Client: The site I'm interested in has a phenylalanine at the start of a helix, just after a short loop. The target is a polymerase beta nucleotidyltransferase domain-containing protein from Methylococcales, possibly just one domain of it.

Target sequence: MDLIELESVLKHWLSEHTEIELAILFGSYAKGTATDHSDIDFAIKLSSRQGIKAGDKLAYIQQLSILLSRDIDLIDLRSVGQPLLAQIIKYGKRLLGSDADYAQLAINNINSIQDFTPYIERMLTERRKRWLVNG

Starting design, a 67-residue minibinder: SAELIRKVKQGLRQIRSKHDRWRSEFAAVEAAGRAESLEGMSLRMQIEPAEAYIDFFERLLRKLEAQ

In silico complex, binder last:
């Protein structure tokens, strides 16, 4: 199954699932490096703020696996972290969702990148302090 | 829309400011021979996502302004 056929099947499935606001194909298929044995990496965001319930996740995976004859790796965009989200932003192919929805996803997650700055600043401060004491 | 363009520009300014700081810090770590240290690796973990976000926002902004 080539990328054009994969996208067509996914977009049709998405049209039957109006609870989904944003859908992004990522991984090897989106990068153009997929083989006959590659899993399909698919990320979705539901309109529900509680995200994907475990039972619904299993049902989506089962439905898509049957349609595509491939293993499905399904990611909830409401709970995805770094570095996976940056990979999805960089290489992902948006199948559903507005420019505003996708932009808001990226904007909301800028702060997750910032989490390491205070740690690094503390490390640099500790090195300078150690130098002054020993020097 | 104009509101979306404004939000994307704000996000781009924010991430570029962080990226510039992290690049400067990494250059100092690299010059000290510590690029492969915990410090250097932690900075790369921030720089790489930031570059992905900058590219995304720049492409989106070009698309929005062409409409």
């Amino acid at each position: 199954m080539d990328l054009i056929e994969l996208e067509s099947v996914l977009k049709h499935w998405l049209s039957e699932h109006t609870e989904i606001e944003l859908a992004i194909l990522f991984g090897s298929y989106a990068k153009g490096t997929a083989t006959d044995h590659s899993d399909i990496d698919f990320a979705i965001k539901l309109s529900s703020r509680q995200g994907i319930k475990a039972g619904d996740k299993l049902a989506y995976i089962q439905q898509l696996s049957i349609l595509l004859s491939r293993d499905i790796d399904l990611i909830d965009l409401r709970s995805v972290g770094q570095p996976l989200l940056a990979q999805i932003i960089k290489y992902g192919k948006r199948l559903l969702g507005s420019d505003a929805d996708y932009a808001q996803l990226a904007i909301n997650n800028i702060n997750s990148i910032q989490d390491f700055t205070p740690y690094i600043e503390r490390m640099l401060t500790e090195r300078r302090k150690r130098w002054l004491v020993n020097g | 829309s104009a509101e979306l363009i404004r939000k994307v520009k704000q996000g781009l300014r924010q991430i570029r400011s962080k990226h510039d700081r992290w690049r400067s810090e990494f250059a100092a770590v690299e010059a000290a021979g510590r690029a492969e240290s915990l410090e250097g690796m932690s900075l790369r973990m921030q720089i790489e996502p930031a570059e992905a976000y900058i590219d995304f926002f720049e492409r989106l902004l070009r698309k929005l302004e062409a409409q």

How do the two fit together?

Consultant: Every structure and every verdict on binding here is computed, not measured. The binder lays two helices against a mostly helical surface. The phenylalanine you mention, target Phe116, meets binder Met45 and Gln46. Further along that second binder helix, Tyr53, Phe56 and Phe57 cover a largely nonpolar patch. Each mutant is compared with the running best, initially the starting design.

Client: Take L4F first. Binder Leu4, early in the first helix, rests against target Ala100.

Consultant: This mutant is expected to be a much weaker binder. It yields no reliable pose, so I can only infer that a rigid ring suits this spot less well than leucine.

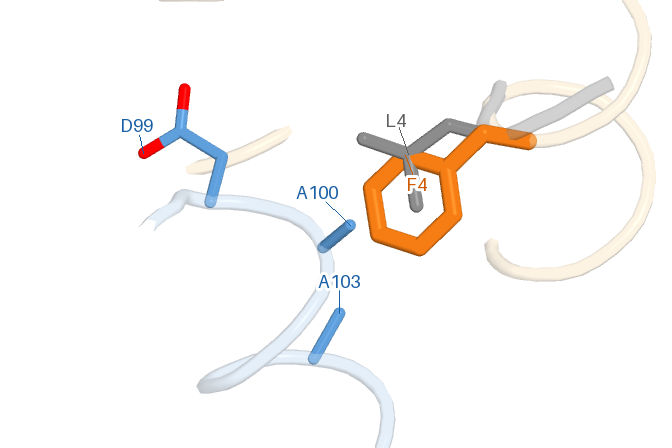
L4F near target Asp99, Ala100 and Ala103, with the old side chain gray, the new one orange and target residues blue. The close-ups each come from a single predicted structure, whose polar contacts are dashed; the description keeps to bonds found in a majority of the models.

Client: What about A52L, in the second helix, where the alanine touches target Lys90?

Consultant: It comes out far behind in the prediction, and the binder cannot be placed with confidence. A methyl group may be about all that fits against that lysine.

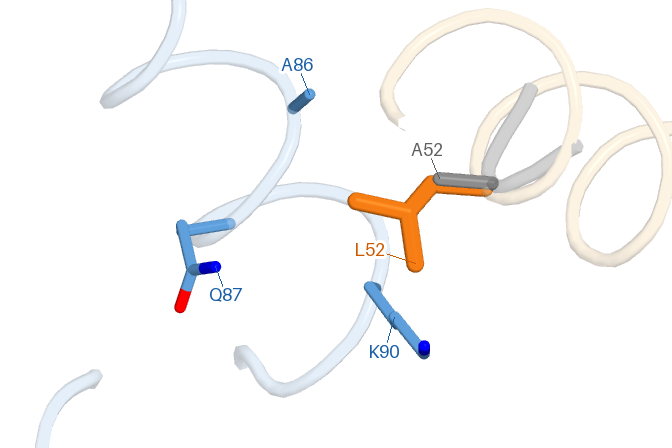
A52L beside target Ala86, Gln87 and Lys90.

Client: A50L is the same replacement nearby, but binder Ala50 only grazes target Ile113.

Consultant: It is predicted to impair binding severely, with no dependable pose. So light a contact explains little; the leucine might crowd the binder's own helices.

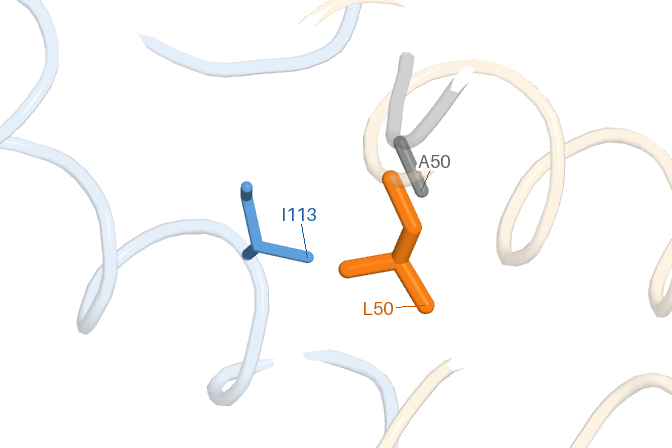
A50L next to target Ile113.

Client: And Y53W? Binder Tyr53 hydrogen-bonds to target Gln82 and lies among Ala86, Ile89, Ala106, Asn109, Ile110 and Ile113.

Consultant: That is computed to be strongly unfavorable, and the docking becomes uncertain. Tryptophan lacks the hydroxyl and is wider, so it probably loses the hydrogen bond and overfills the pocket.

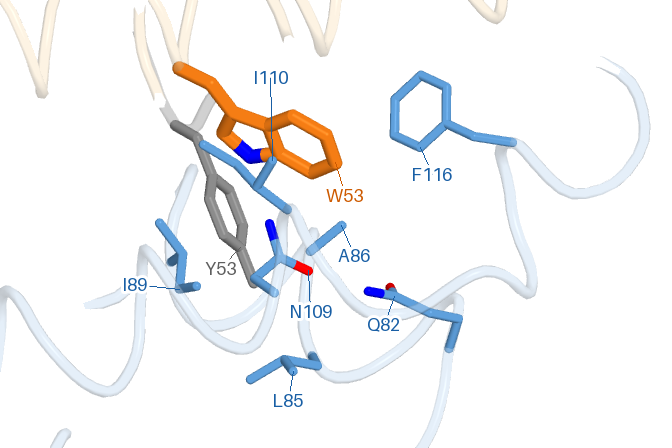
Y53W among target Gln82, Leu85, Ala86, Ile89, Asn109, Ile110 and Phe116.

Client: In the first helix, binder Lys18 leans on target Gln114. How does K18R do?

Consultant: It is inferior by the score and has no trustworthy pose. The charge is unchanged, so the broader tip of arginine may be the difficulty.

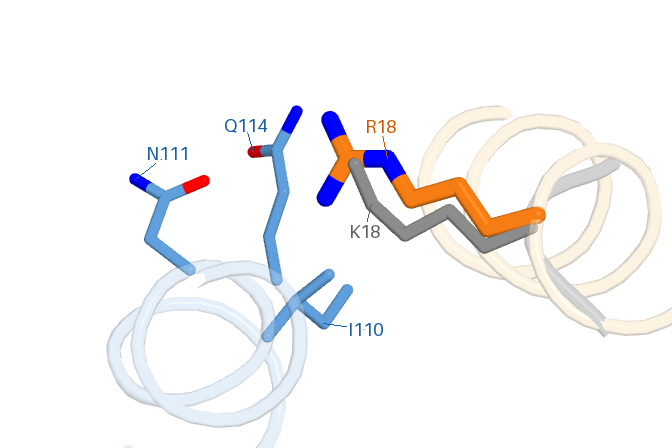
K18R with target Ile110, Asn111 and Gln114.

Client: K7E reverses a charge on that helix, where the lysine just brushes target Gln104 and Ile107.

Consultant: The replacement is predicted to impair binding. Glutamate brushes the same uncharged residues, so the contacts leave the result unexplained.

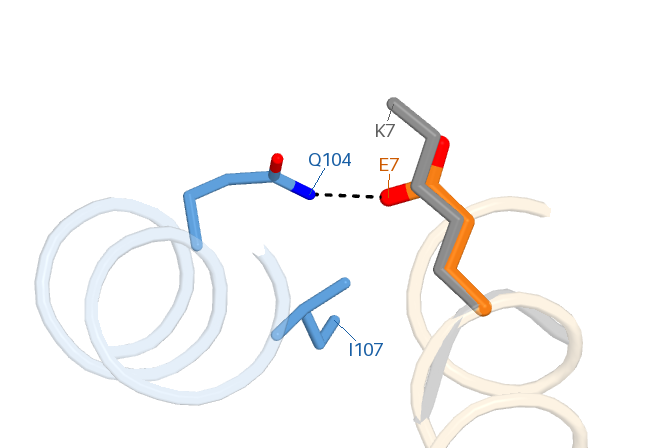
K7E near target Gln104 and Ile107.

Client: Binder Ile15 also makes only glancing contact, with target Ile110 and Ile113. What happens with I15E?

Consultant: It is far inferior by the score, with no convincing placement. A carboxylate among nonpolar side chains would give up water for little return, and it might also loosen the binder's core.

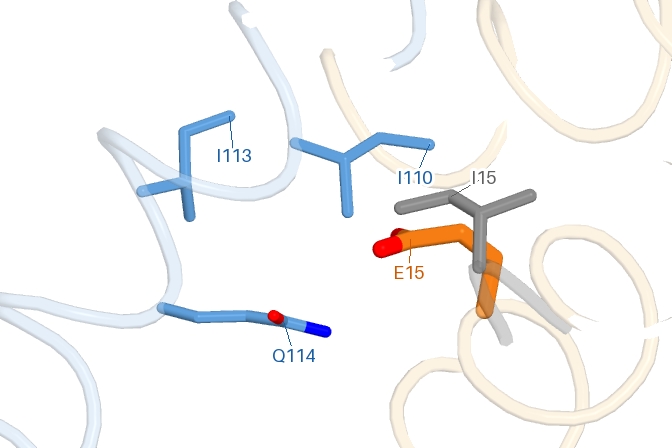
I15E facing target Ile110, Ile113 and Gln114.

Client: Next is F56W. Binder Phe56 nestles against target Ile89, Tyr102, Ala103 and Ala106.

Consultant: Expect a much weaker binder. The prediction settles on no firm pose. I infer that the hollow over those alanines accommodates a phenyl ring but not the larger indole.

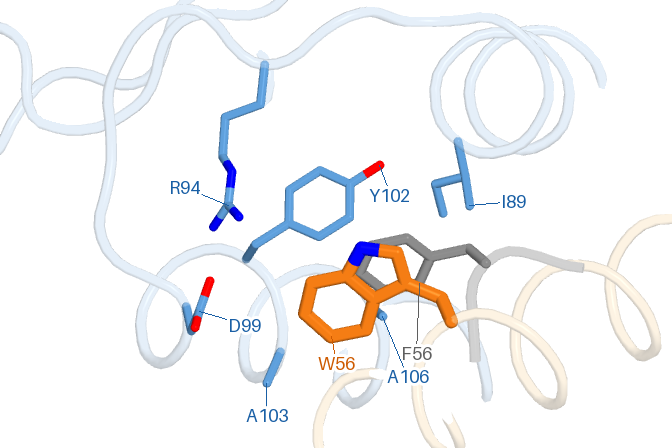
F56W amid target Ile89, Arg94, Asp99, Tyr102, Ala103 and Ala106.

Client: L4Q puts a polar side chain where binder Leu4 meets target Ala100.

Consultant: It is computed to be highly unfavorable, again without a reliable pose. Together with L4F, this suggests that both leucine's shape and its nonpolar character matter.

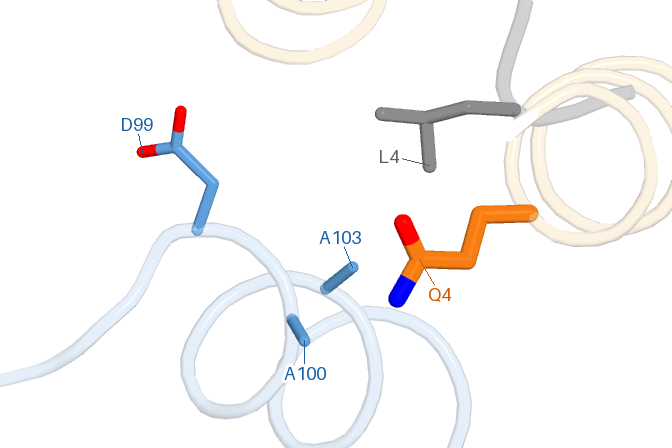
L4Q by target Asp99, Ala100 and Ala103.

Client: What of Q46R? Binder Gln46, in the second helix, touches target Phe116 and hydrogen-bonds to Thr117.

Consultant: This mutant is expected to be a much stronger binder and becomes the running best. The hydrogen bond goes, but arginine stretches along target Ile113, Gln114, Asp115 and Phe116, while binder Met45 gains contact with target Tyr119. The longer side chain probably covers the loop better, and its positive charge may suit Asp115, although no salt bridge appears.

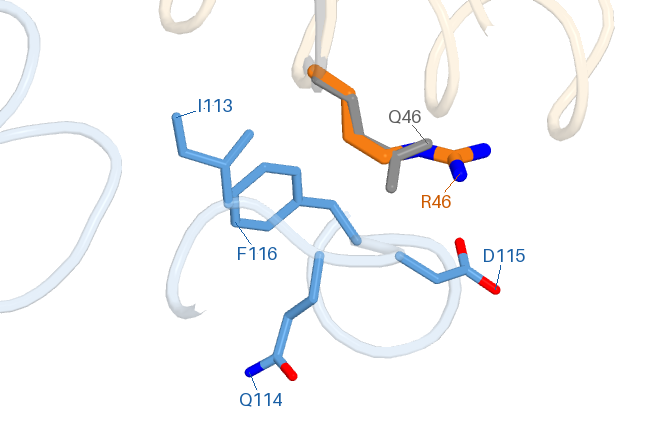
Q46R along target Ile113, Gln114, Asp115 and Phe116.

Client: With Arg46 in place, consider Q14V. Binder Gln14, in the first helix, lies against target Ile110 and hydrogen-bonds to Asn111.

Consultant: It falls far behind in the prediction. Valine scarcely reaches Ile110 and cannot make that hydrogen bond. Binder Lys18 gains one to target Gln114, while Met45 loses Tyr119. Glutamine's reach and amide both seem useful here.

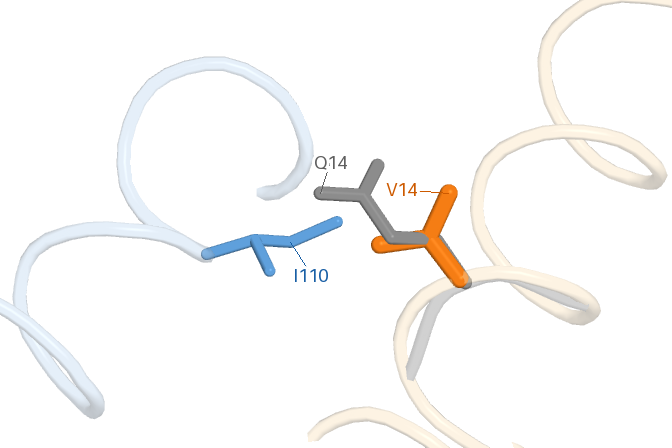
Q14V opposite target Ile110.

Client: And L38E, early in the second helix, where the leucine contacts target Ile120 and Glu121?

Consultant: It is about level by the score, so the running best keeps leucine. Glutamate touches target Leu124 and forms a salt bridge with Arg128. Binder Ser42 gains a hydrogen bond to target Glu121, and Lys18 one to Gln114, but Met45 loses Tyr119. The polar gains may simply offset the lost packing.

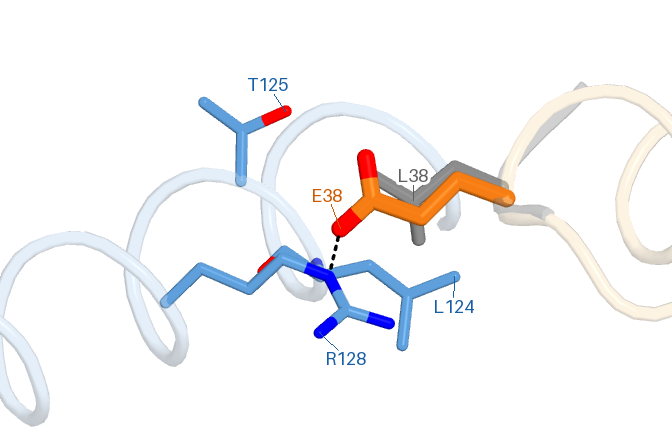
L38E with target Leu124, Thr125 and Arg128.

Client: Binder Ser42, a turn further on, hydrogen-bonds to target Asp115. How does S42H fare?

Consultant: It is predicted to leave binding essentially unchanged and is not kept. Histidine gives up that bond and only skims target Thr117 and Glu121. Binder Arg46 now hydrogen-bonds to Thr117, and Lys18 to Gln114, while Met45 again loses Tyr119. The serine's bond appears dispensable.

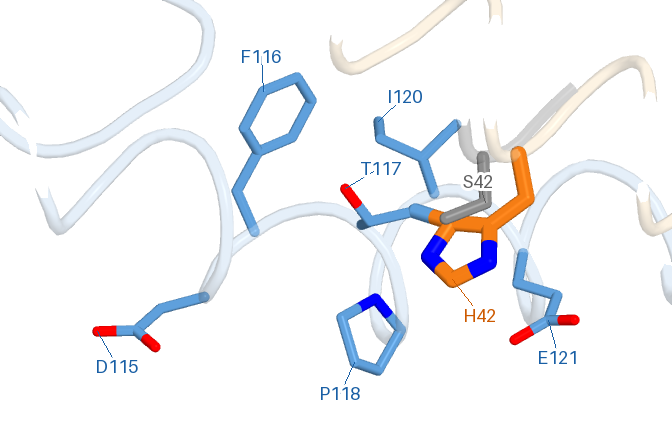
S42H near target Asp115, Phe116, Thr117, Pro118, Ile120 and Glu121.

Client: Then S42D, replacing the same serine beside target Asp115?

Consultant: It is predicted to improve binding and joins Arg46 in the running best. Aspartate rests against target Phe116 and hydrogen-bonds to its backbone. The start of a helix exposes backbone NH groups that suit a carboxylate, which plausibly outweighs the like charge of nearby Asp115.

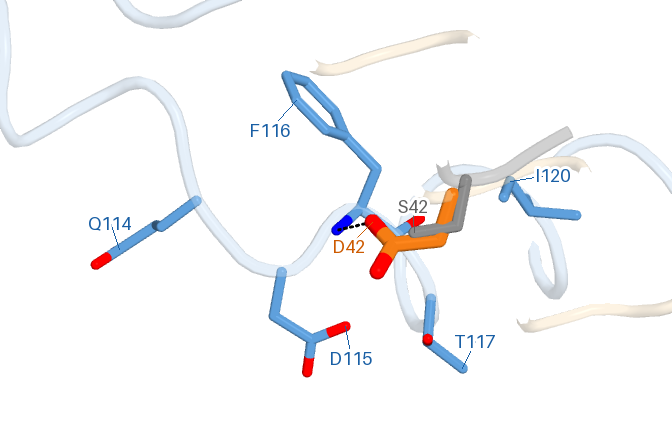
S42D beside target Gln114, Asp115, Phe116, Thr117 and Ile120.

Client: In that design binder Leu38 touches target Ile120. What does L38K do?

Consultant: It is computed to be unfavorable. Lysine leaves Ile120 and forms a salt bridge with target Glu121, which apparently does not repay the lost nonpolar contact. Since glutamate broke even here, a positive charge near target Arg128 might also count against it.

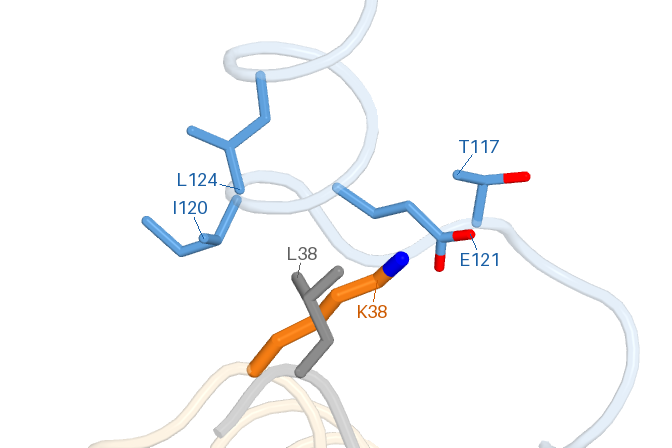
L38K with target Thr117, Ile120, Glu121 and Leu124.

Client: What about L4F on this newer background, where binder Leu4 touches both target Asp99 and Ala100?

Consultant: It is expected to be a weaker binder here too. This time there is a pose: the ring keeps those contacts and adds target Ala103, but binder Leu60 loses Ala103 and Lys63 no longer presses against Asp99. The ring seems to gain its contact at its neighbors' expense.

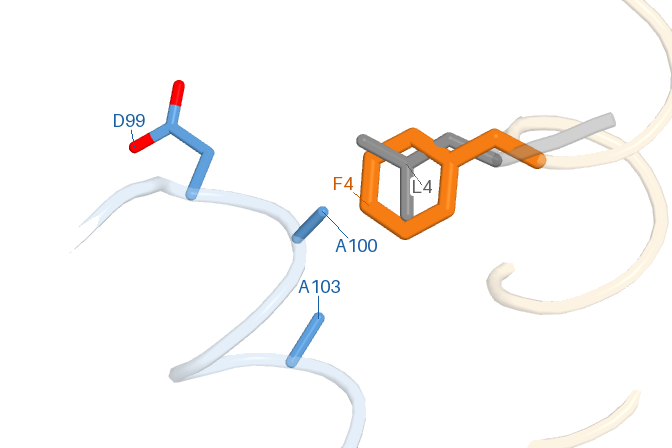
L4F against target Asp99, Ala100 and Ala103.

Client: Binder Pro49, in the middle of the second helix, sits against target Ala86 and Ile113. How about P49S?

Consultant: It comes out ahead in the prediction and is carried forward. Serine keeps Ile113 and loses Ala86, while binder Asp42 gains contact with target Asp115. Those changes hardly explain the gain. Serine restores the backbone NH that proline lacks, so the helix may be less strained.

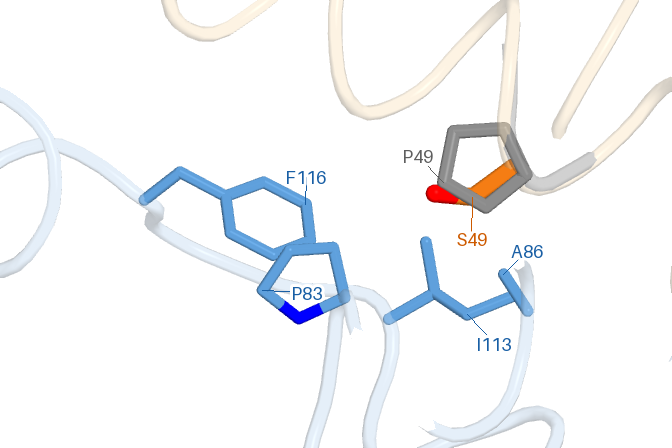
P49S near target Pro83, Ala86, Ile113 and Phe116.

Client: And M41F, in the same helix, where the methionine lies on target Ile120?

Consultant: It is computed to be roughly neutral, so methionine stays. The ring makes only faint contact with Ile120, suggesting that this contact matters little.

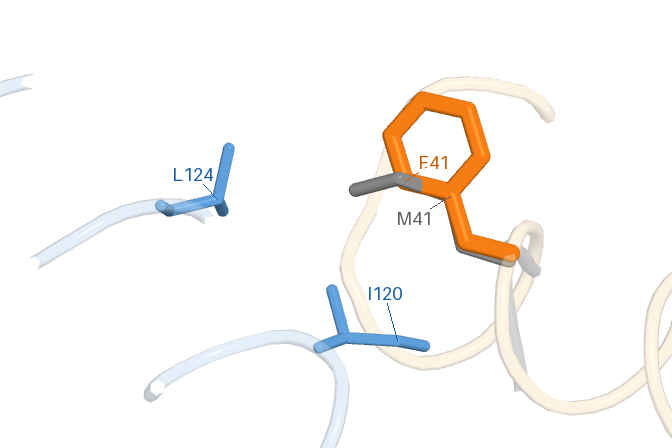
M41F by target Ile120 and Leu124.

Client: Which design is best overall?

Consultant: The one combining Q46R, S42D and P49S. It is expected to be a much stronger binder than the starting design, and its interface is predicted with confidence.

Final sequence: SAELIRKVKQGLRQIRSKHDRWRSEFAAVEAAGRAESLEGMDLRMRIESAEAYIDFFERLLRKLEAQ

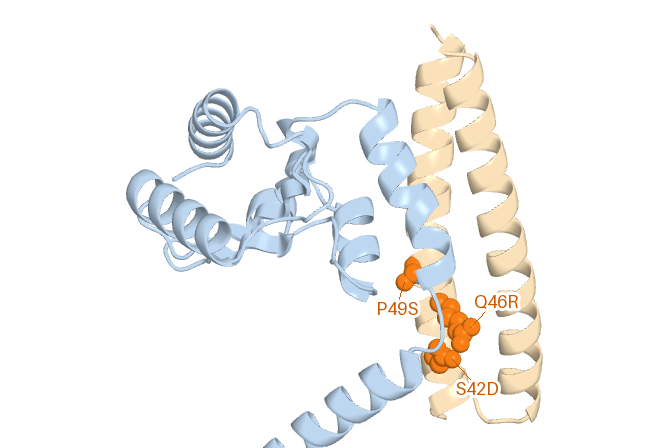
The final complex, with the target pale blue, the binder pale orange and the side chains that differ from the start as orange spheres.

Client: So what does this target want from a binder?

Consultant: The predictions favor close-fitting aromatics on the nonpolar patch. Binder Tyr53 reaches target Gln82 with a hydrogen bond, Phe56 sits between target Ile89 and Ala103, and Phe57 covers target Ala106, Ile107 and Ile110. Beside them, binder Leu4 and Leu60 meet the region from target Asp99 to Ala103, and binder Lys63 pairs with Asp99. Phe57, Leu60 and Lys63 are never replaced, so only their contacts argue for them.

Around target Phe116, they favor a long, positive arginine at binder position 46 and a short carboxylate at 42 to meet the backbone, with Met45 packed alongside. Serine is preferred to proline at 49. On the first helix, they favor glutamine at 14 for target Asn111, isoleucine at 15, and the lysines at 7 and 18.

They disfavor extra bulk at binder positions 4, 50, 52, 53 and 56, polar side chains at 4 and 15, valine at 14 and lysine at 38. Positions 38 and 41 allow some variation, but a new salt bridge or a bigger ring does not in itself improve predicted binding.